Researcher: The target is a DUF2577 domain-containing protein from an unclassified Bacillus.

Target sequence: MSFPGLINFIQEVSKQTNMNFVFSGEVTSASPLVVRTNDIDLDKEELKIATSAKSGLATGDEVLLIKQGAFFIVVAKVEEVT

Starting minibinder: SNEEEFRKENKKNEKELLKVEREFIKNLEELAEKSGSEEIKEAAKKLKRDVKIAAVQVIEQEDLEAKRRMISLLKAVIKDLKEMIKALN

Backbone model:
């Protein structure tokens, strides 16, 4: 039975102290919110959103994500400086 | 060069991990749906979330060994999921 091995691996990955906590994502759907990071789509089961970022997200927008516990927090829309 | 080979191998395993992760989610969701059990459905949601988050982290770190290990573990779990689904049919 292989489930315990997978669960242990997940626990090891989540506890690594040198892991990057800051990620870049792309909004692939605004309603319902879906954000793609590292080619994996995150939805309401994996996302939280900063109150300041709730309005103004559109498909194609780049966002900053911070991993906190079992969630990725959508912090802000980011864009190039012109 | 060694750097170019590492990038190629890393990219290859990243593509394989994404493929296997999608197959894992497909089979996990099928098991949950066919089970008719709210307990199994809730456990599947949690496991799906945990696997998605772990995959994001492993890919971001460019950790070739972690990718290989995760691929192997997911393939083994997919086999188990397929057997469980078959048992429900």
């Amino acid at each position: 039975m292989s489930f315990p091995g997978l669960i242990n691996f997940i626990q090891e990955v989540s506890k690594q102290t040198n892991m990057n906590f800051v990620f870049s994502g792309e909004v692939t759907s605004a309603s319902p919110l879906v954000v793609r990071t590292n080619d994996i789509d995150l939805d309401k089961e994996e996302l939280k959103i900063a109150t300041s970022a709730k309005s103004g997200l559109a498909t194609g927008d780049e966002v900053l994500l911070i991993k906190q516990g079992a969630f990725f927090i959508v912090v802000a829309k980011v864009e190039e400086v012109t | 060069s060694n750097e170019e080979e590492f990038r190629k191998e890393n990219k290859k395993n990243e593509k394989e991990l994404l493929k296997v992760e999608r197959e894992f989610i497909k089979n996990l969701e099928e098991l949950a749906e066919k089970s008719g059990s709210e307990e199994i459905k809730e456990a599947a949601k949690k496991l799906k979330r945990d696997v998605k988050i772990a995959a994001v982290q492993v890919i971001e770190q460019e950790d070739l060994e972690a990718k290989r290990r995760m691929i192997s573990l997911l393939k083994a779990v997919i086999k188990d999921l397929k057997e469980m689904i078959k048992a429900l049919n």

Modeller: All structures and outcomes here are computed, so each statement about binding is a prediction rather than a measurement.

Researcher: What does E60L/D80Y do to the binder? E60 in helix 2 touches target F23 and hydrogen-bonds to N38, while D80 in helix 3 touches target M1 and hydrogen-bonds to S2.

Modeller: The mutant ranks far lower and has no reliable pose, so the start remains the working design. Replacing two carboxylates with largely nonpolar groups probably sacrifices their hydrogen bonds, though either substitution could dominate.

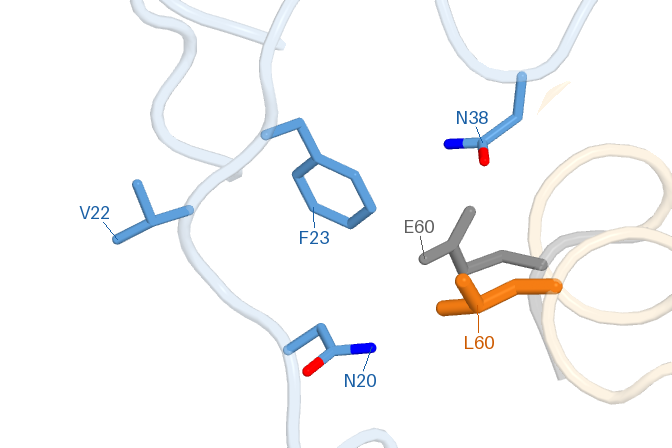
E60L near target N20, F23 and N38, with the old side chain gray, the new one orange and target residues blue. The close-ups each come from a single predicted structure, whose polar contacts are dashed; some don't hold up in repeat predictions, and the text doesn't count them.

Researcher: And R49Y/A54I, both in helix 2? R49 lies against target E45 and E46, and A54 grazes target I10 and V13.

Modeller: Predicted binding is much worse, with no trustworthy placement. Tyrosine removes a positive charge beside two acids, and isoleucine may crowd the space around alanine.

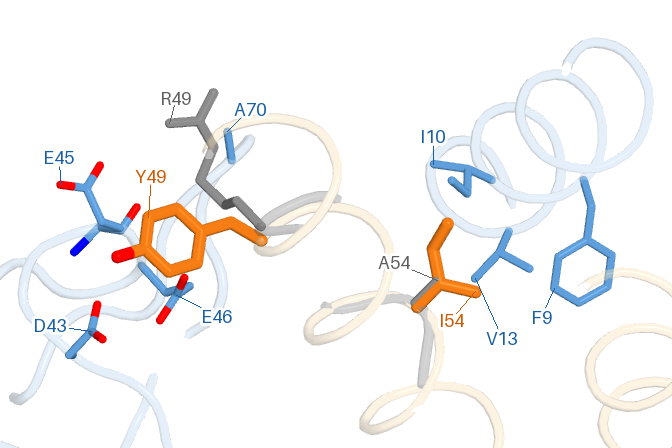
R49Y/A54I laid onto the earlier pose, near target I10, V13, E45 and E46.

Researcher: What about F24W/D80F? F24 in helix 1 rests on target L6, and D80 bonds to target S2.

Modeller: It ranks lower, and its pose is uncertain. Like tyrosine, phenylalanine cannot reproduce aspartate's bonds to S2, but the larger ring at 24 may also interfere.

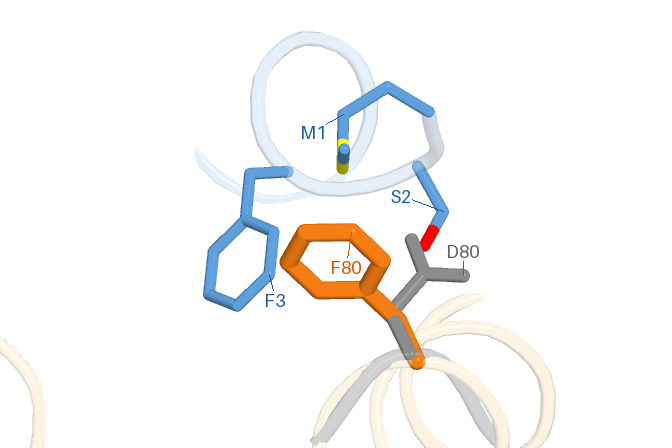
D80F laid onto the earlier pose, beside target M1, S2 and F3.

Researcher: How does Q57W/M70D fare? Q57 in helix 2 touches target V13 and K67, and M70 in helix 3 meets target F9.

Modeller: It is predicted to bind far worse, and no convincing complex emerges. Aspartate puts a charge against a nonpolar ring, and tryptophan may be too bulky at 57.

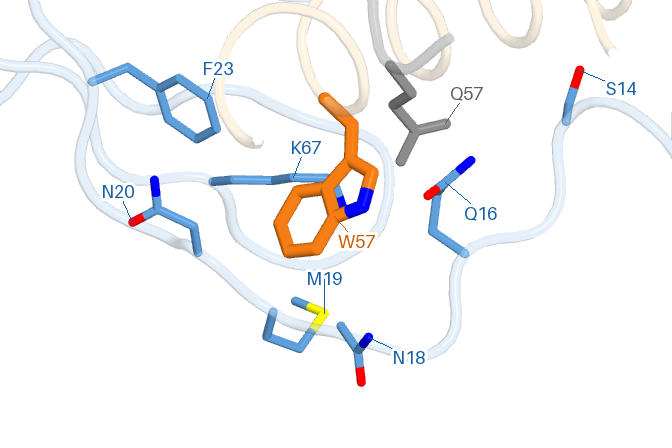
Q57W among target M19, N20, F23 and K67.

Researcher: Take K45R/Q57M. K45 in helix 2 has no consistent target contact, and Q57 sits against target V13 and K67.

Modeller: This ranks far higher and becomes the working design. M57 keeps both neighbours and adds target M19 and F23, while R45 reaches target E45. Binder K52 gains a salt bridge to D43, and binder A76 loses its backbone bond to S2. Flexible, nonpolar methionine plausibly fills the patch better than glutamine, although arginine may share the credit.

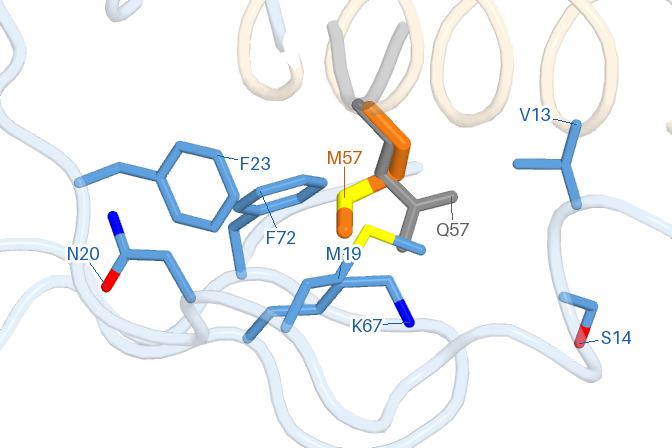
Q57M among target V13, M19, F23 and K67.

Researcher: What happens with I53A/V56Y in helix 2? I53 contacts target A70 and F72. V56 nestles among target F23, T37, I40 and F72, its backbone bonded to N38.

Modeller: The ranking falls sharply, with no dependable pose. Alanine likely leaves a gap, while tyrosine may overfill a site that fits valine.

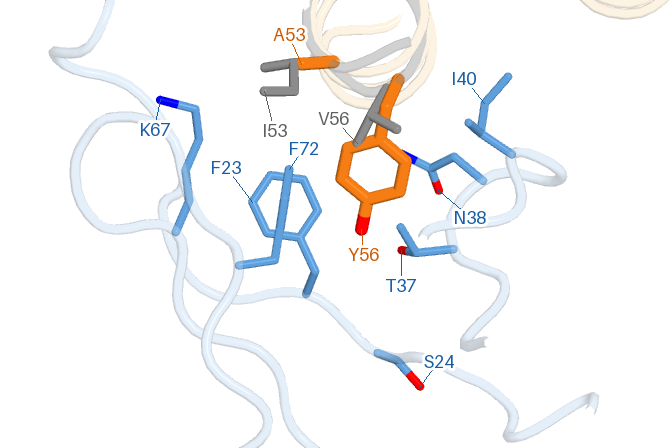
I53A/V56Y laid onto the earlier pose, near target F23, T37, I40 and F72.

Researcher: And Q61N/M70L? Q61 in helix 2 touches target M19, and M70 touches target F9.

Modeller: It ranks about level, so the working design stays. Both replacements keep those partners, and binder V51 and A66 settle against L6 and F9 respectively. Similar chemistry seems to do a similar job.

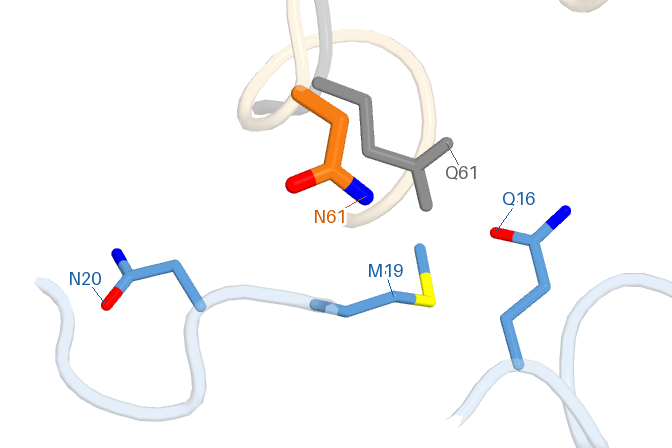
Q61N beside target Q16, M19 and N20.

Researcher: What of A54T/A66L? A54 only brushes target I10 and V13, and A66 in helix 3 just reaches target F9.

Modeller: Predicted binding is better, and both substitutions carry forward. T54 sits against F9, I10 and V13, and L66 against F9. Filling these gaps apparently outweighs losing the contact of binder R45 with E45 and the bridge from binder K52 to D43. The isoleucine tried at 54 is larger than threonine, but it came with R49Y, so a size limit is only a guess.

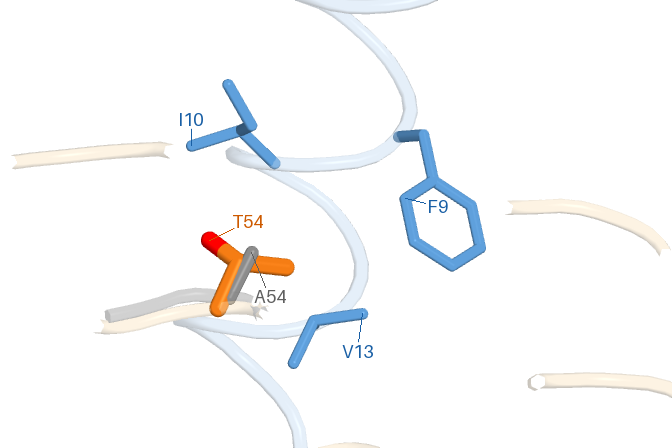
A54T against target F9, I10 and V13.

Researcher: Consider M57Q/Q61R. M57 now touches target M19, F23 and K67, and Q61 also touches M19.

Modeller: That mutant ranks lower. Q57 contacts only V13 and K67, and R61 merely skims target Q16. Both positions let go of M19, which supports the value of covering that patch without separating the two substitutions.

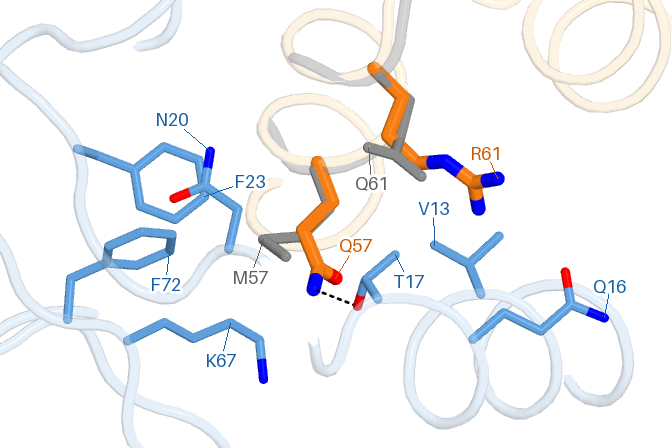
M57Q/Q61R near target V13, Q16, F23 and K67.

Researcher: What if Q61R comes with I59Q? I59 in helix 2 leans on target N38, and Q61 on target M19.

Modeller: The pair is predicted to bind much worse. Q59 keeps N38, and R61 trades M19 for a hydrogen bond to Q16. Binder R45 and K52 gain salt bridges to E45 and D43, and binder A55 meets I40. Losing M19 may matter, but the contacts hardly explain so large a drop.

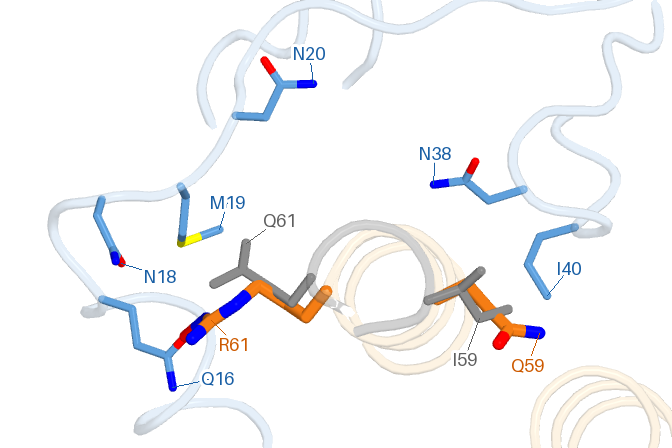
I59Q/Q61R near target Q16, M19, N38 and I40.

Researcher: How about K52L/L81I? K52 in helix 2 lies along target I40, salt-bridges E46 and hydrogen-bonds to the D41 backbone. L81 in helix 3 touches target F3.

Modeller: It ranks lower. L52 still touches I40 and E46, I81 keeps F3, and binder I53 picks up K67. The likely cost is lysine's charged tip, since leucine makes neither polar interaction.

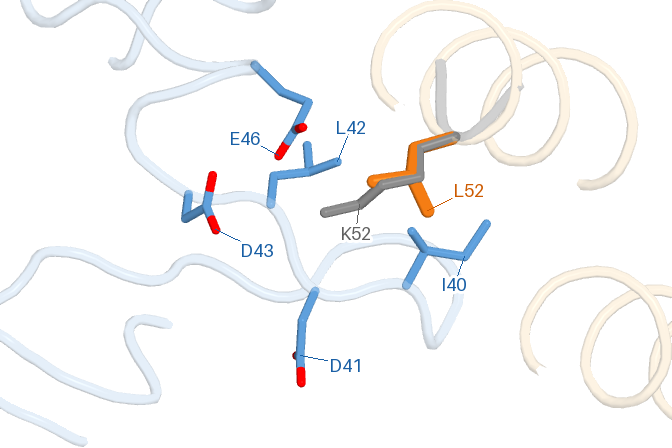
K52L beside target I40, D41 and E46.

Researcher: And V51A/A55E in helix 2? V51 lightly touches target L6 and I10, and A55 grazes target I40.

Modeller: Predicted binding is far worse. A51 retains only a faint contact with I10, while E55 presses on I40. New hydrogen bonds from binder R49 to the A70 backbone and binder Q61 to Q16 do not compensate. A charge against nonpolar I40, in an acidic loop, is probably unfavorable, and thinner packing at 51 may add to that.

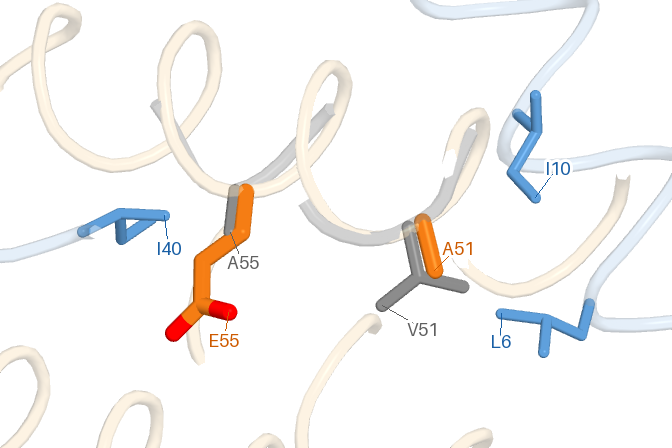
V51A/A55E near target L6, I10 and I40.

Researcher: What does R49E/R69K do? R49 lies by target E45 and E46. R69 in helix 3 rests on target F9 and salt-bridges E12.

Modeller: The ranking goes down. E49 keeps its neighbours but brings like charge close to E46, and K69 keeps F9 without the bridge. Binder R45 gains a bridge to E45, while binder I53 loses E46. Repulsion and the missing E12 pairing could both contribute.

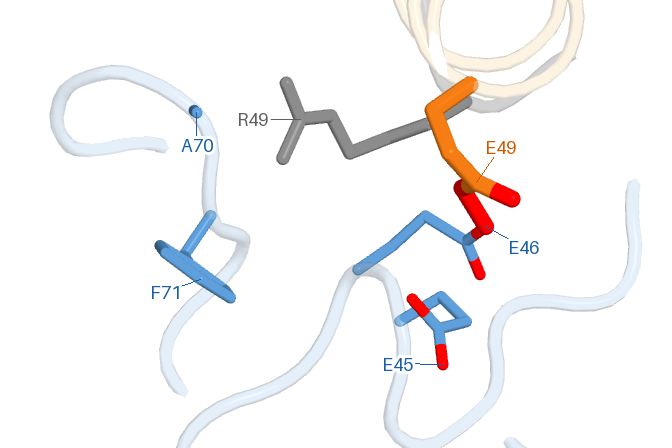
R49E beside target E45, E46, A70 and F71.

Researcher: And E14K/E60D? E14 in helix 1 is close to the like-charged target D39. E60 touches target F23 and now hydrogen-bonds to N20 and N38.

Modeller: This mutant is predicted to bind better and takes over as the working design. K14 salt-bridges D39, and the shorter D60 keeps F23 and the N20 bond but loses N38. Binder R45 regains E45, and binder A55 and I59 close onto I40. Turning repulsion into attraction is the likeliest explanation, though neither substitution appears alone.

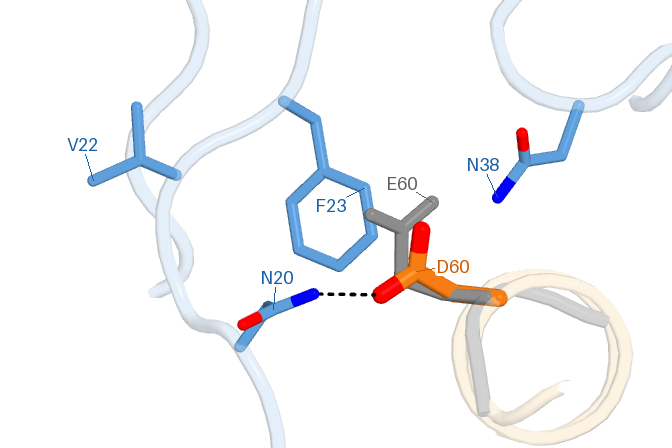
E60D near target N20, F23 and N38.

Researcher: What about D50G/M70L? D50 in helix 2 touches target I10, and M70 touches target F9.

Modeller: The ranking is essentially unchanged, and neither substitution is kept. G50 hardly reaches I10, while L70 holds F9. Binder R49 trades packing against E45 for a contact with F71 and bonds to the E45 and A70 backbones, and binder I53 loses E46. Leucine again seems acceptable at 70, and D50 may contribute little.

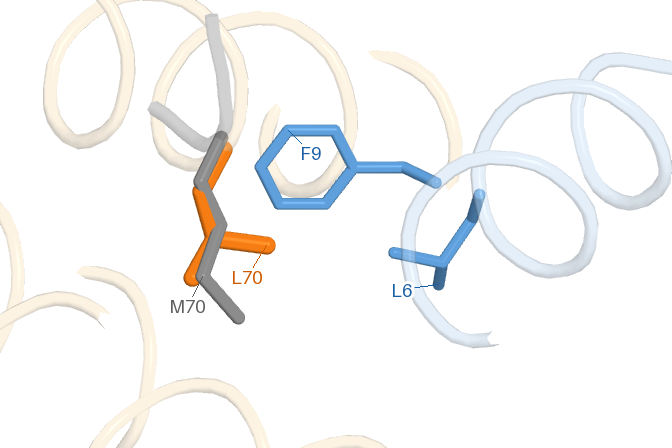
M70L beside target L6 and F9.

Researcher: How does K52Y/Q61I compare? K52 touches target I40 and bonds to D41 and E46, and Q61 touches target M19.

Modeller: It ranks far lower. Y52 retains only I40. I61 and binder M57 both shift from M19 to T17, while binder V58 meets V13. As with leucine at 52, the polar anchors disappear, and uncovering M19 may deepen the loss.

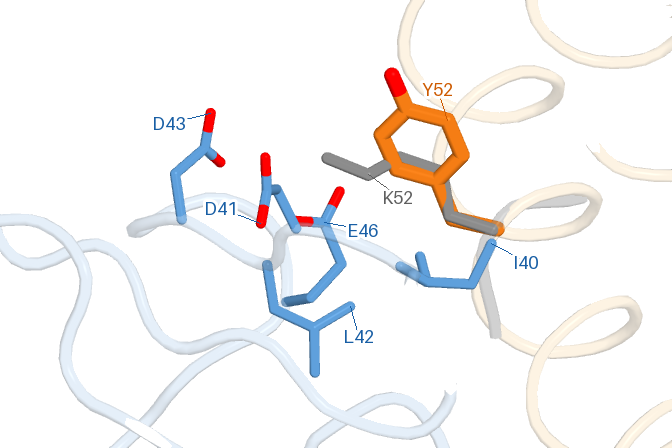
K52Y beside target I40, D41 and E46.

Researcher: Which design is best overall?

Modeller: The one carrying E14K/K45R/A54T/Q57M/E60D/A66L. It ranks far higher than the start, with a confidently predicted interface.

Final sequence: SNEEEFRKENKKNKKELLKVEREFIKNLEELAEKSGSEEIKEAARKLKRDVKITAVMVIDQEDLELKRRMISLLKAVIKDLKEMIKALN

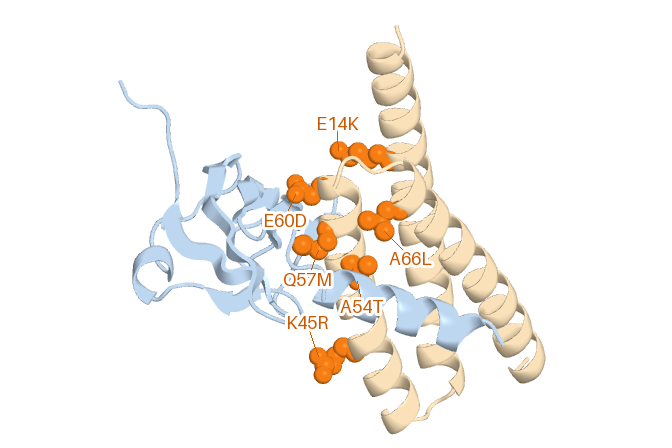
The final complex, with the target pale blue, the binder pale orange and side chains that differ from the start as orange spheres.

Researcher: What does this target want from a binder?

Modeller: The predictions favor close, mostly nonpolar packing bordered by matched charges, though paired substitutions leave individual contributions uncertain. Binder T54, L66, methionine or leucine at 70, L73, V77 and L81 cover the target helix bearing F3, L6, F9, I10 and V13. Binder I53, V56 and M57 fill the patch around target M19, F23 and F72, with an amide at 61 also touching M19.

Around that core, they favor positive side chains at binder 14, 45, 49 and 52, facing target D39, E45 and E46, and arginine at 69 for E12. Carboxylates at 60 and 80 supply hydrogen bonds to target N20 and S2. They argue against large aromatics at 56 and 57, acids at 49, 55 and 70, uncovering M19, and trading the polar anchors at 52, 60 or 80 for nonpolar bulk.